# Tuning a nanobody against an Aliarcobacter skirrowii formyltransferase family protein

Target sequence: MKKIEDNMLKTFPNKIINTHPAILPSIYGGAGMYGHFVHEAVVKNGEKKSGVTIHYVNENYDEGEKILIKELELSSNETVKTLENRIKELEKVAIVEAFKRVLES

Starting nanobody: QVQLVESGGGVVQAGGSLRLSCAASGSTFNGDYMAWYRQAPGNVRRLVAAIIEISDYTNYEDSVRGRFTISRDNAENTVSLQMNSLKPEDTAIYYCNVFRGIGGGWILLGSWGQGTQVTVSS

Co-folded model of the target and the binder:
Amino acid sequence: MKKIEDNMLKTFPNKIINTHPAILPSIYGGAGMYGHFVHEAVVKNGEKKSGVTIHYVNENYDEGEKILIKELELSSNETVKTLENRIKELEKVAIVEAFKRVLES
Amino acid sequence: QVQLVESGGGVVQAGGSLRLSCAASGSTFNGDYMAWYRQAPGNVRRLVAAIIEISDYTNYEDSVRGRFTISRDNAENTVSLQMNSLKPEDTAIYYCNVFRGIGGGWILLGSWGQGTQVTVSS
């Protein structure tokens, strides 16, 4: 895994992009913050907002240059499942806009 | 390294139709993002339509919504752009490009090709 990732970074410099299901920088990035664990933490902590962050990948996954951040506000009755679904839909929109910026620049 | 080849362009009168095709070799479209861009003379290349294969999500520039349809053929490893009700302002060189999905991330695989010219006469 690590060896393959290192080879990809050397083979595709500045061509690897990550989508993260939270607003970054924040405590919702880094080790252990992936998938539904992000949404569990956001809801448990009583956050008012969440989102999607799209960024280039460098040596440190969540520290590459940001391409865009899309935010949404949690509803008063937000659950982990509803938030996860809303973030997945937001990811689709965010990906298209991010790739538009990357390919148009 | 994905080699992308655009085809299907030509000259057509306003109100006509064309179908563009983009072939990708050496790669599958599993989880891929495919997009069509266009560049009119003197302008930057701009997004026209995009599709994310795994979710069947599509997105269109406002000026082409309802007239253009992006679609995929996984068996032929191609993506197409059906262009109906063409207008002179659709005149441009059309290009495609691809990102490969890699488990939460994406890799830009394609280099811009030569494109395919679409010319719409009034």

The site on this formyltransferase family protein had two main parts. A target helix bearing K92, I95, V96, F99 and L103 met side chains from the nanobody's framework and all three CDR loops. Nearby, target K15, I17 and T19 formed backbone hydrogen bonds with CDR3. Numbering is sequential along each chain and follows no antibody scheme.

All structures and binding effects described here were computed, and none is an experimental finding. Each trial altered the current lead, the best design up to that point.

## CDR2 and CDR3 around the helix and strand

With E53S, the binder was predicted to bind about as tightly as the starting design. Neither glutamate nor serine kept steady contact with the target from this CDR2 position, which probably made the charge dispensable.

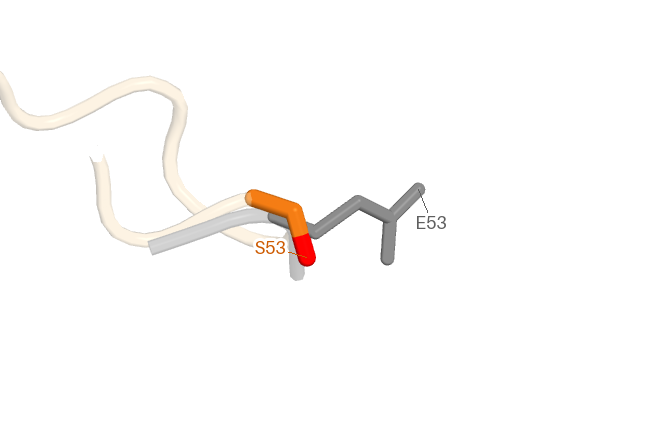
Binder E53S, with the old side chain gray and the new one orange; target residues, blue in close-ups, are too distant to appear here. Dashes in these pictures mark polar contacts in a single prediction; the text counts only contacts that most of the models share.

The CDR3 swap L108V was roughly affinity-neutral in the model. Valine kept the backbone hydrogen bond to target K15 and traded packing on target L103 for K15, I17 and V102. One set of nonpolar contacts apparently substituted for another.

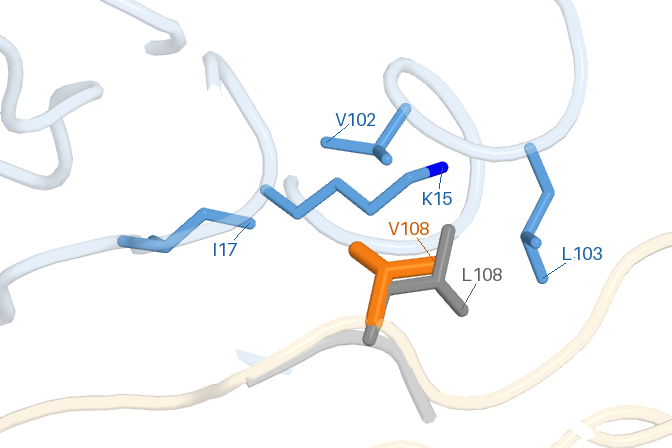
Binder L108V beside target K15, I17, V102 and L103.

Predicted binding with F99G held. Removing this CDR3 ring erased its contacts with target I17, F99 and L103. Neighbours may have compensated: binder W106 gained packing on target I17, binder L108 on target F99, and binder I52 on target V96.

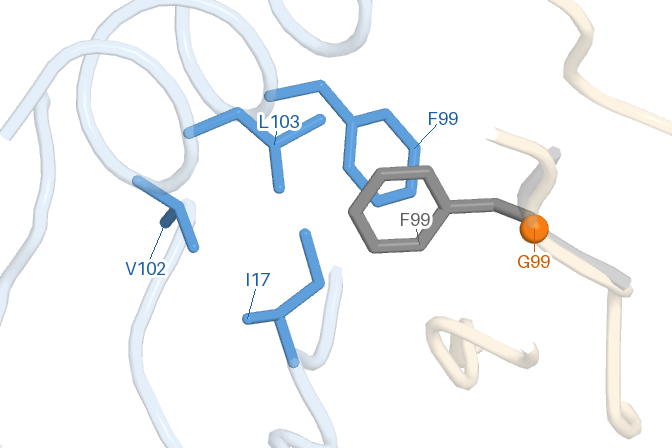
Binder F99G beside target I17, F99, V102 and L103.

The binder bearing G104H in CDR3 performed like the current lead in the predictions. Glycine's backbone hydrogen bonds to target T19 gave way to histidine packing on target K2, suggesting that those bonds were replaceable.

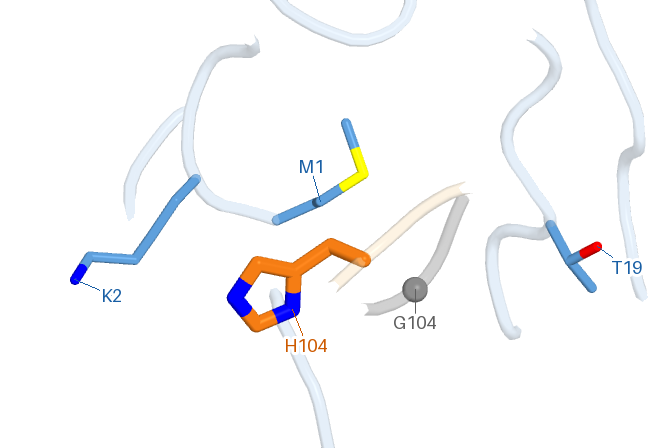
Binder G104H beside target M1, K2 and T19.

With S55D in CDR2, the modelled binder held the target about as tightly as before. Aspartate retained the packing on target K92 and added a salt bridge to it. It also sat near target E89, whose like charge may have cancelled the benefit.

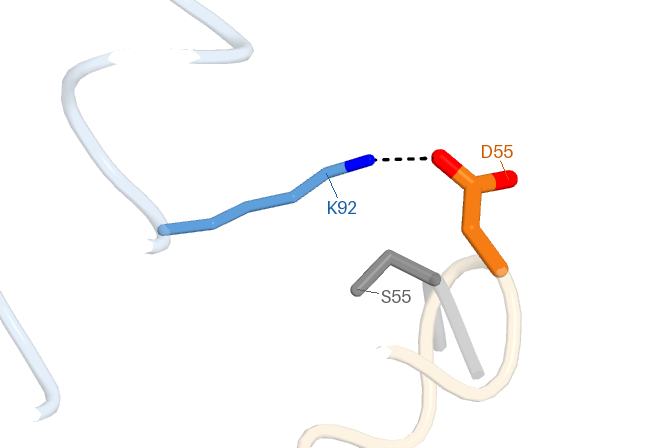
Binder S55D beside target K92.

G104R+L108Q was computed to be about neutral for affinity. Arginine preserved the backbone bonds to target T19 and formed a salt bridge with target E91. Glutamine lost leucine's backbone bond to target K15 and only grazed target L103. A gain and a loss may have balanced, though the trial could not separate them.

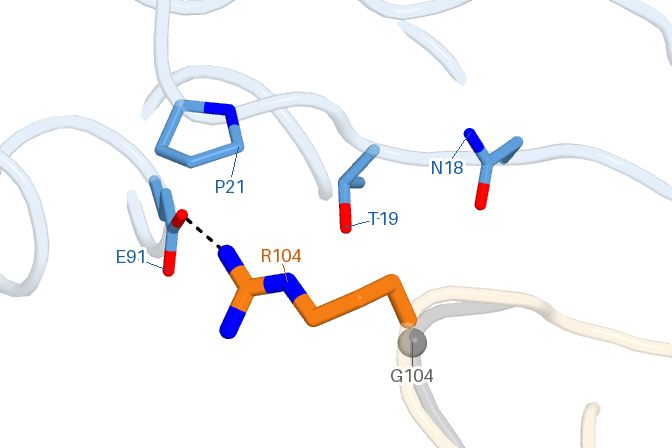
Binder G104R beside target N18, T19, P21 and E91.

## Along the target helix

Modelled binding with N97H stayed level. Asparagine and histidine both packed on target L103 from the base of CDR3, so the ring seemed to add little. The starting design remained the current lead.

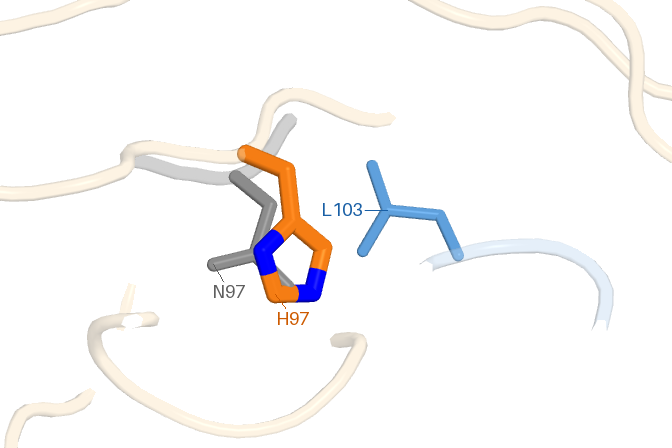
Binder N97H beside target L103.

The binder bearing S55L+G110P was predicted to outperform the current lead, and replaced it. Leucine packed on target K92 as serine had, offering more nonpolar surface to the lysine's hydrocarbon stem. Position 110 had no steady target contact before or after, but proline may have stiffened CDR3. Elsewhere, binder L108 shifted from target L103 to K15, I17 and V102, and binder Y37 lost its hydrogen bond to the backbone of target F99. Neither swap was tested alone, so the credit belonged to the pair.

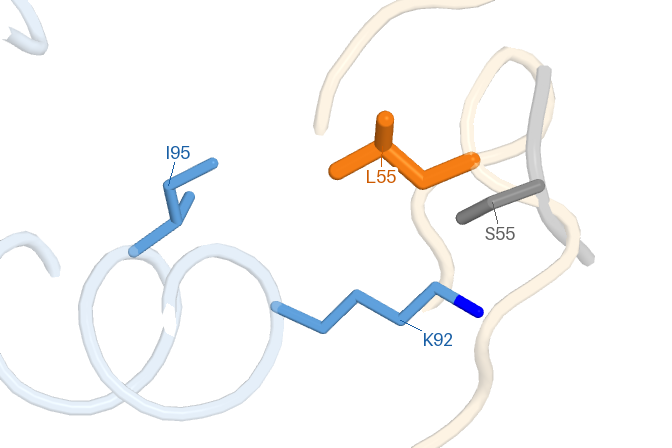
Binder S55L beside target K92 and I95.

## The M8 and F12 patch and the helix face of the target

With I107M, the binder was expected to bind about as tightly as the current lead. Both side chains packed on target M8 and F12, consistent with this CDR3 position accepting different hydrophobic shapes. The swap was not kept.

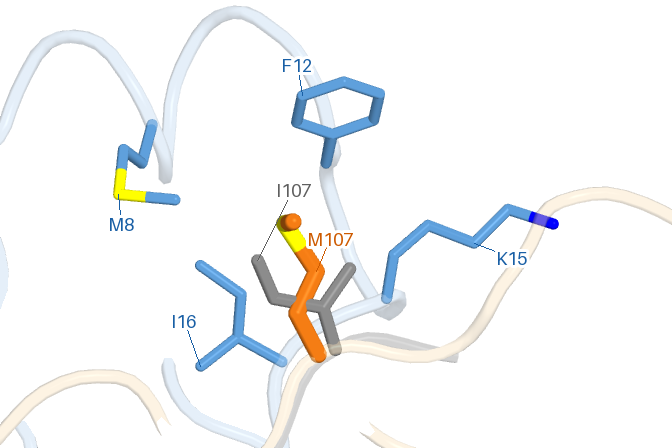
Binder I107M beside target M8, F12, K15 and I16.

Y33F+I107R sharply reduced predicted affinity and was dropped. The variant could not be placed reliably on the target, leaving its contacts unknown. Previously, Y33 in CDR1 had packed on target V96 and F99, and binder I107 on target M8 and F12. Putting a charge against that greasy patch was a plausible cause, but the loss of the tyrosine hydroxyl could not be excluded.

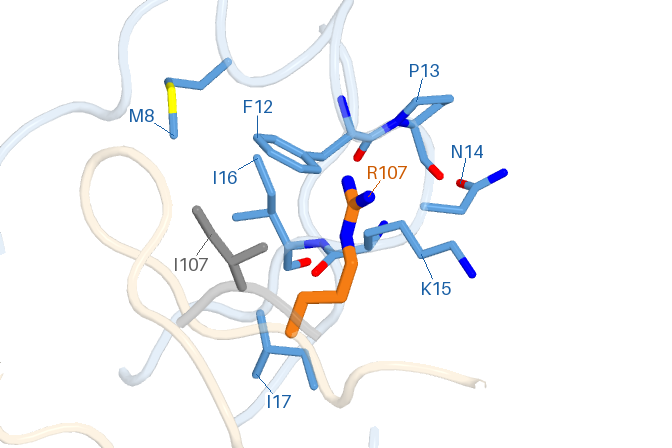
Binder I107R, laid onto the earlier design's pose, near target M8, F12 and P13 through I17.

Predicted binding with Y57W worsened greatly, so tyrosine stayed. In CDR2 it had packed on target K92 and V96, whereas tryptophan kept only V96. Binder Y33 and N59 also lost target V96, and binder I52 lost target I95. The larger ring seemed to unseat its neighbours from the helix.

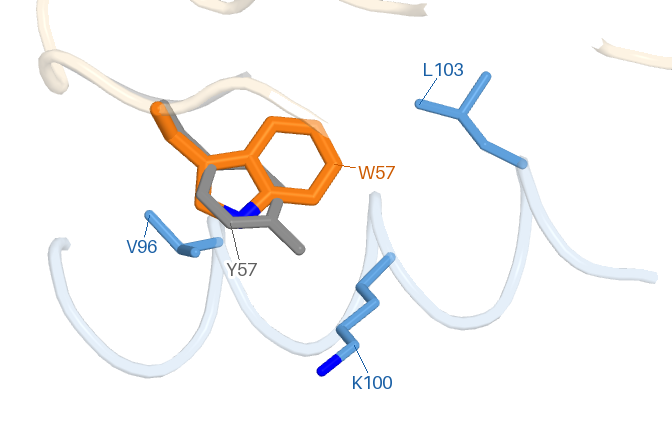
Binder Y57W, with the old binder laid onto the new pose, near target V96, K100 and L103.

## CDR3 between helix and strand

The binder bearing L109P outperformed the current lead in the model and took its place. Leucine had made no lasting target contact, while proline packed on target V102 and L103. Binder Y33 gained target I95 and binder F99 regained target I17, although binder I107 lost target M8 and binder L108 lost target V102. Proline may have helped through both its packing and its restriction of the backbone next to P110.

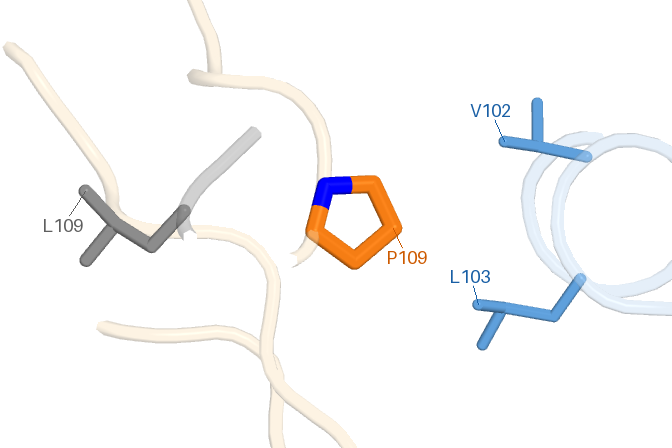
Binder L109P beside target V102 and L103.

With P109G, the binder appeared in the model to bind about as tightly, and P109 was retained. Glycine gave up the packing on target V102 and L103 and merely brushed target K15. That weakened the case for proline's packing or rigidity, since glycine offered neither. Removing leucine, or allowing a different backbone turn, better fitted both trials.

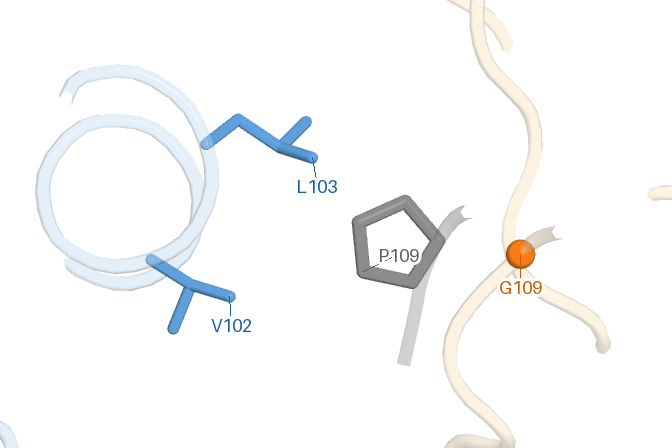
Binder P109G beside target V102 and L103.

G105L enhanced computed affinity and was carried forward. Glycine had only skimmed target I4 and I17, while leucine packed on target I16 and N18, probably covering strand surface that had gone unused. Binder L55 also gained a backbone hydrogen bond to target K92, and binder P110 reached target L103, while binder N97 lost target L103 and binder F99 lost target I17.

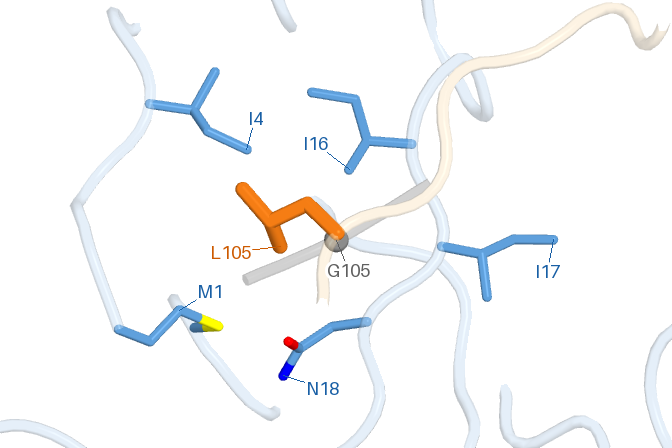
Binder G105L beside target M1, I4, I16, I17 and N18.

Predicted binding with F99D fell steeply, and the swap was discarded. Binder F99 had rested against target F99, V102 and L103, but no dependable arrangement emerged for the aspartate variant. Glycine had been tolerated here, albeit in the starting design, so a charge in this hydrophobic cluster was a likelier cause than loss of the ring.

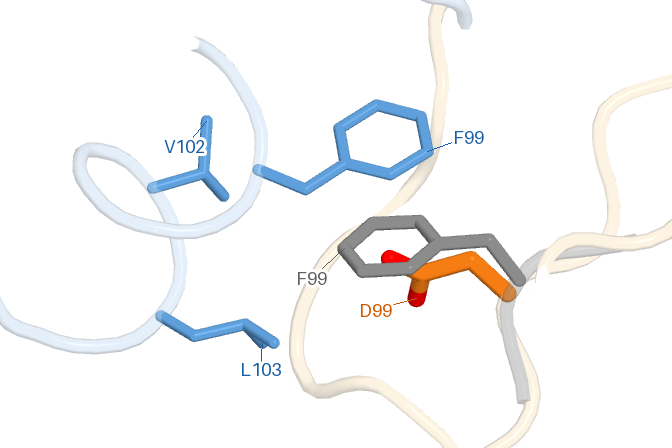
Binder F99D, laid onto the earlier design's pose, near target F99, V102 and L103.

## The CDR2 side and the interface rim

The binder bearing T58I+R100Q was predicted to perform like the current lead, which stayed in place. Neither CDR2 position 58 nor CDR3 position 100 touched the target steadily, before or after. Added packing of binder L105 on target E5 and binder I107 on target M8 brought no evident benefit.

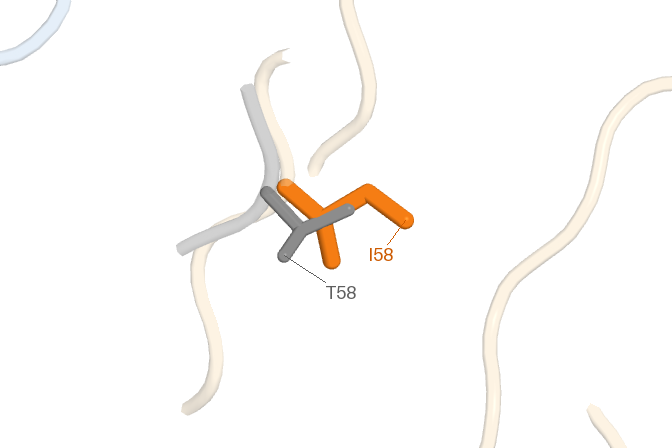
Binder T58I, with no target residue near enough to be drawn.

With L55V+Y57F, the binder was computed to bind about as tightly, and the pair was not adopted. Valine preserved leucine's packing and backbone bond with target K92. Phenylalanine kept tyrosine's contacts with target K92 and V96 and added V93, while binder P110 lost target L103. In this pairing, the hydroxyl of binder Y57 seemed unnecessary.

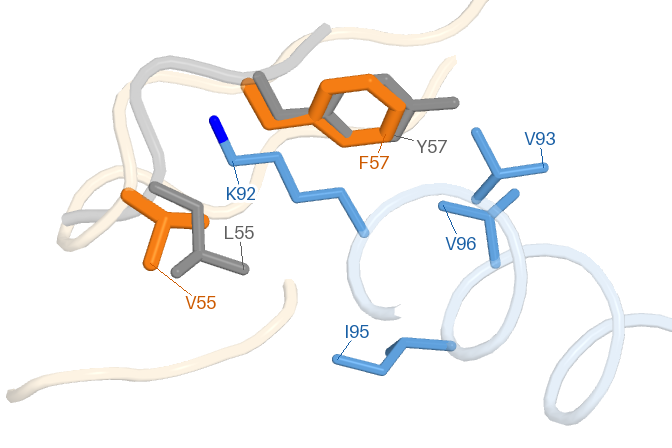
Binder L55V+Y57F beside target K92, V93, I95 and V96.

## The whole interface

The best design carried S55L+G105L+L109P+G110P. It was predicted to bind far better than the starting nanobody, with a confidently modelled interface.

Final nanobody: QVQLVESGGGVVQAGGSLRLSCAASGSTFNGDYMAWYRQAPGNVRRLVAAIIEILDYTNYEDSVRGRFTISRDNAENTVSLQMNSLKPEDTAIYYCNVFRGIGGLWILPPSWGQGTQVTVSS

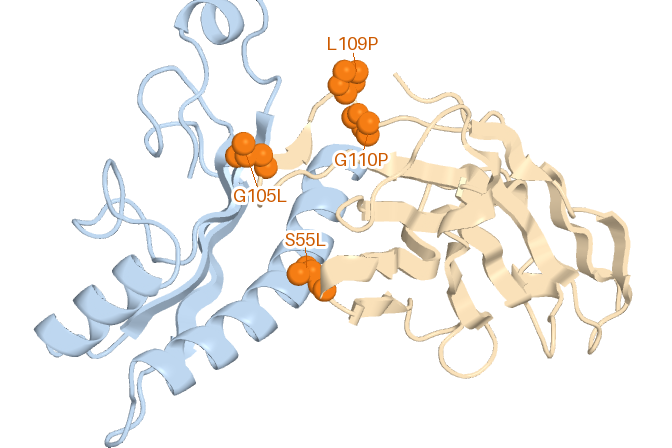
The final complex, with the target pale blue, the binder pale orange and the side chains changed from the start as orange spheres.

The predictions favored a binder that covered the target helix with largely nonpolar side chains. Binder Y33, I52, L55 and Y57 lay along target K92, I95, V96 and F99, while binder Y37, F99, P110 and W112 gathered around target L103. Position 57 suited a ring the size of tyrosine or phenylalanine.

Along the strand, they favored backbone pairing of binder residues 104, 106 and 108 with target T19, I17 and K15, supported by hydrophobic packing from binder L105, W106 and L108. Proline or glycine served at 109, and proline at 110 was favored together with leucine at 55.

Added salt bridges at binder positions 55 and 104 came with no net predicted gain. The changes to avoid were tryptophan at 57, aspartate at 99, and the combination of phenylalanine at 33 with arginine at 107.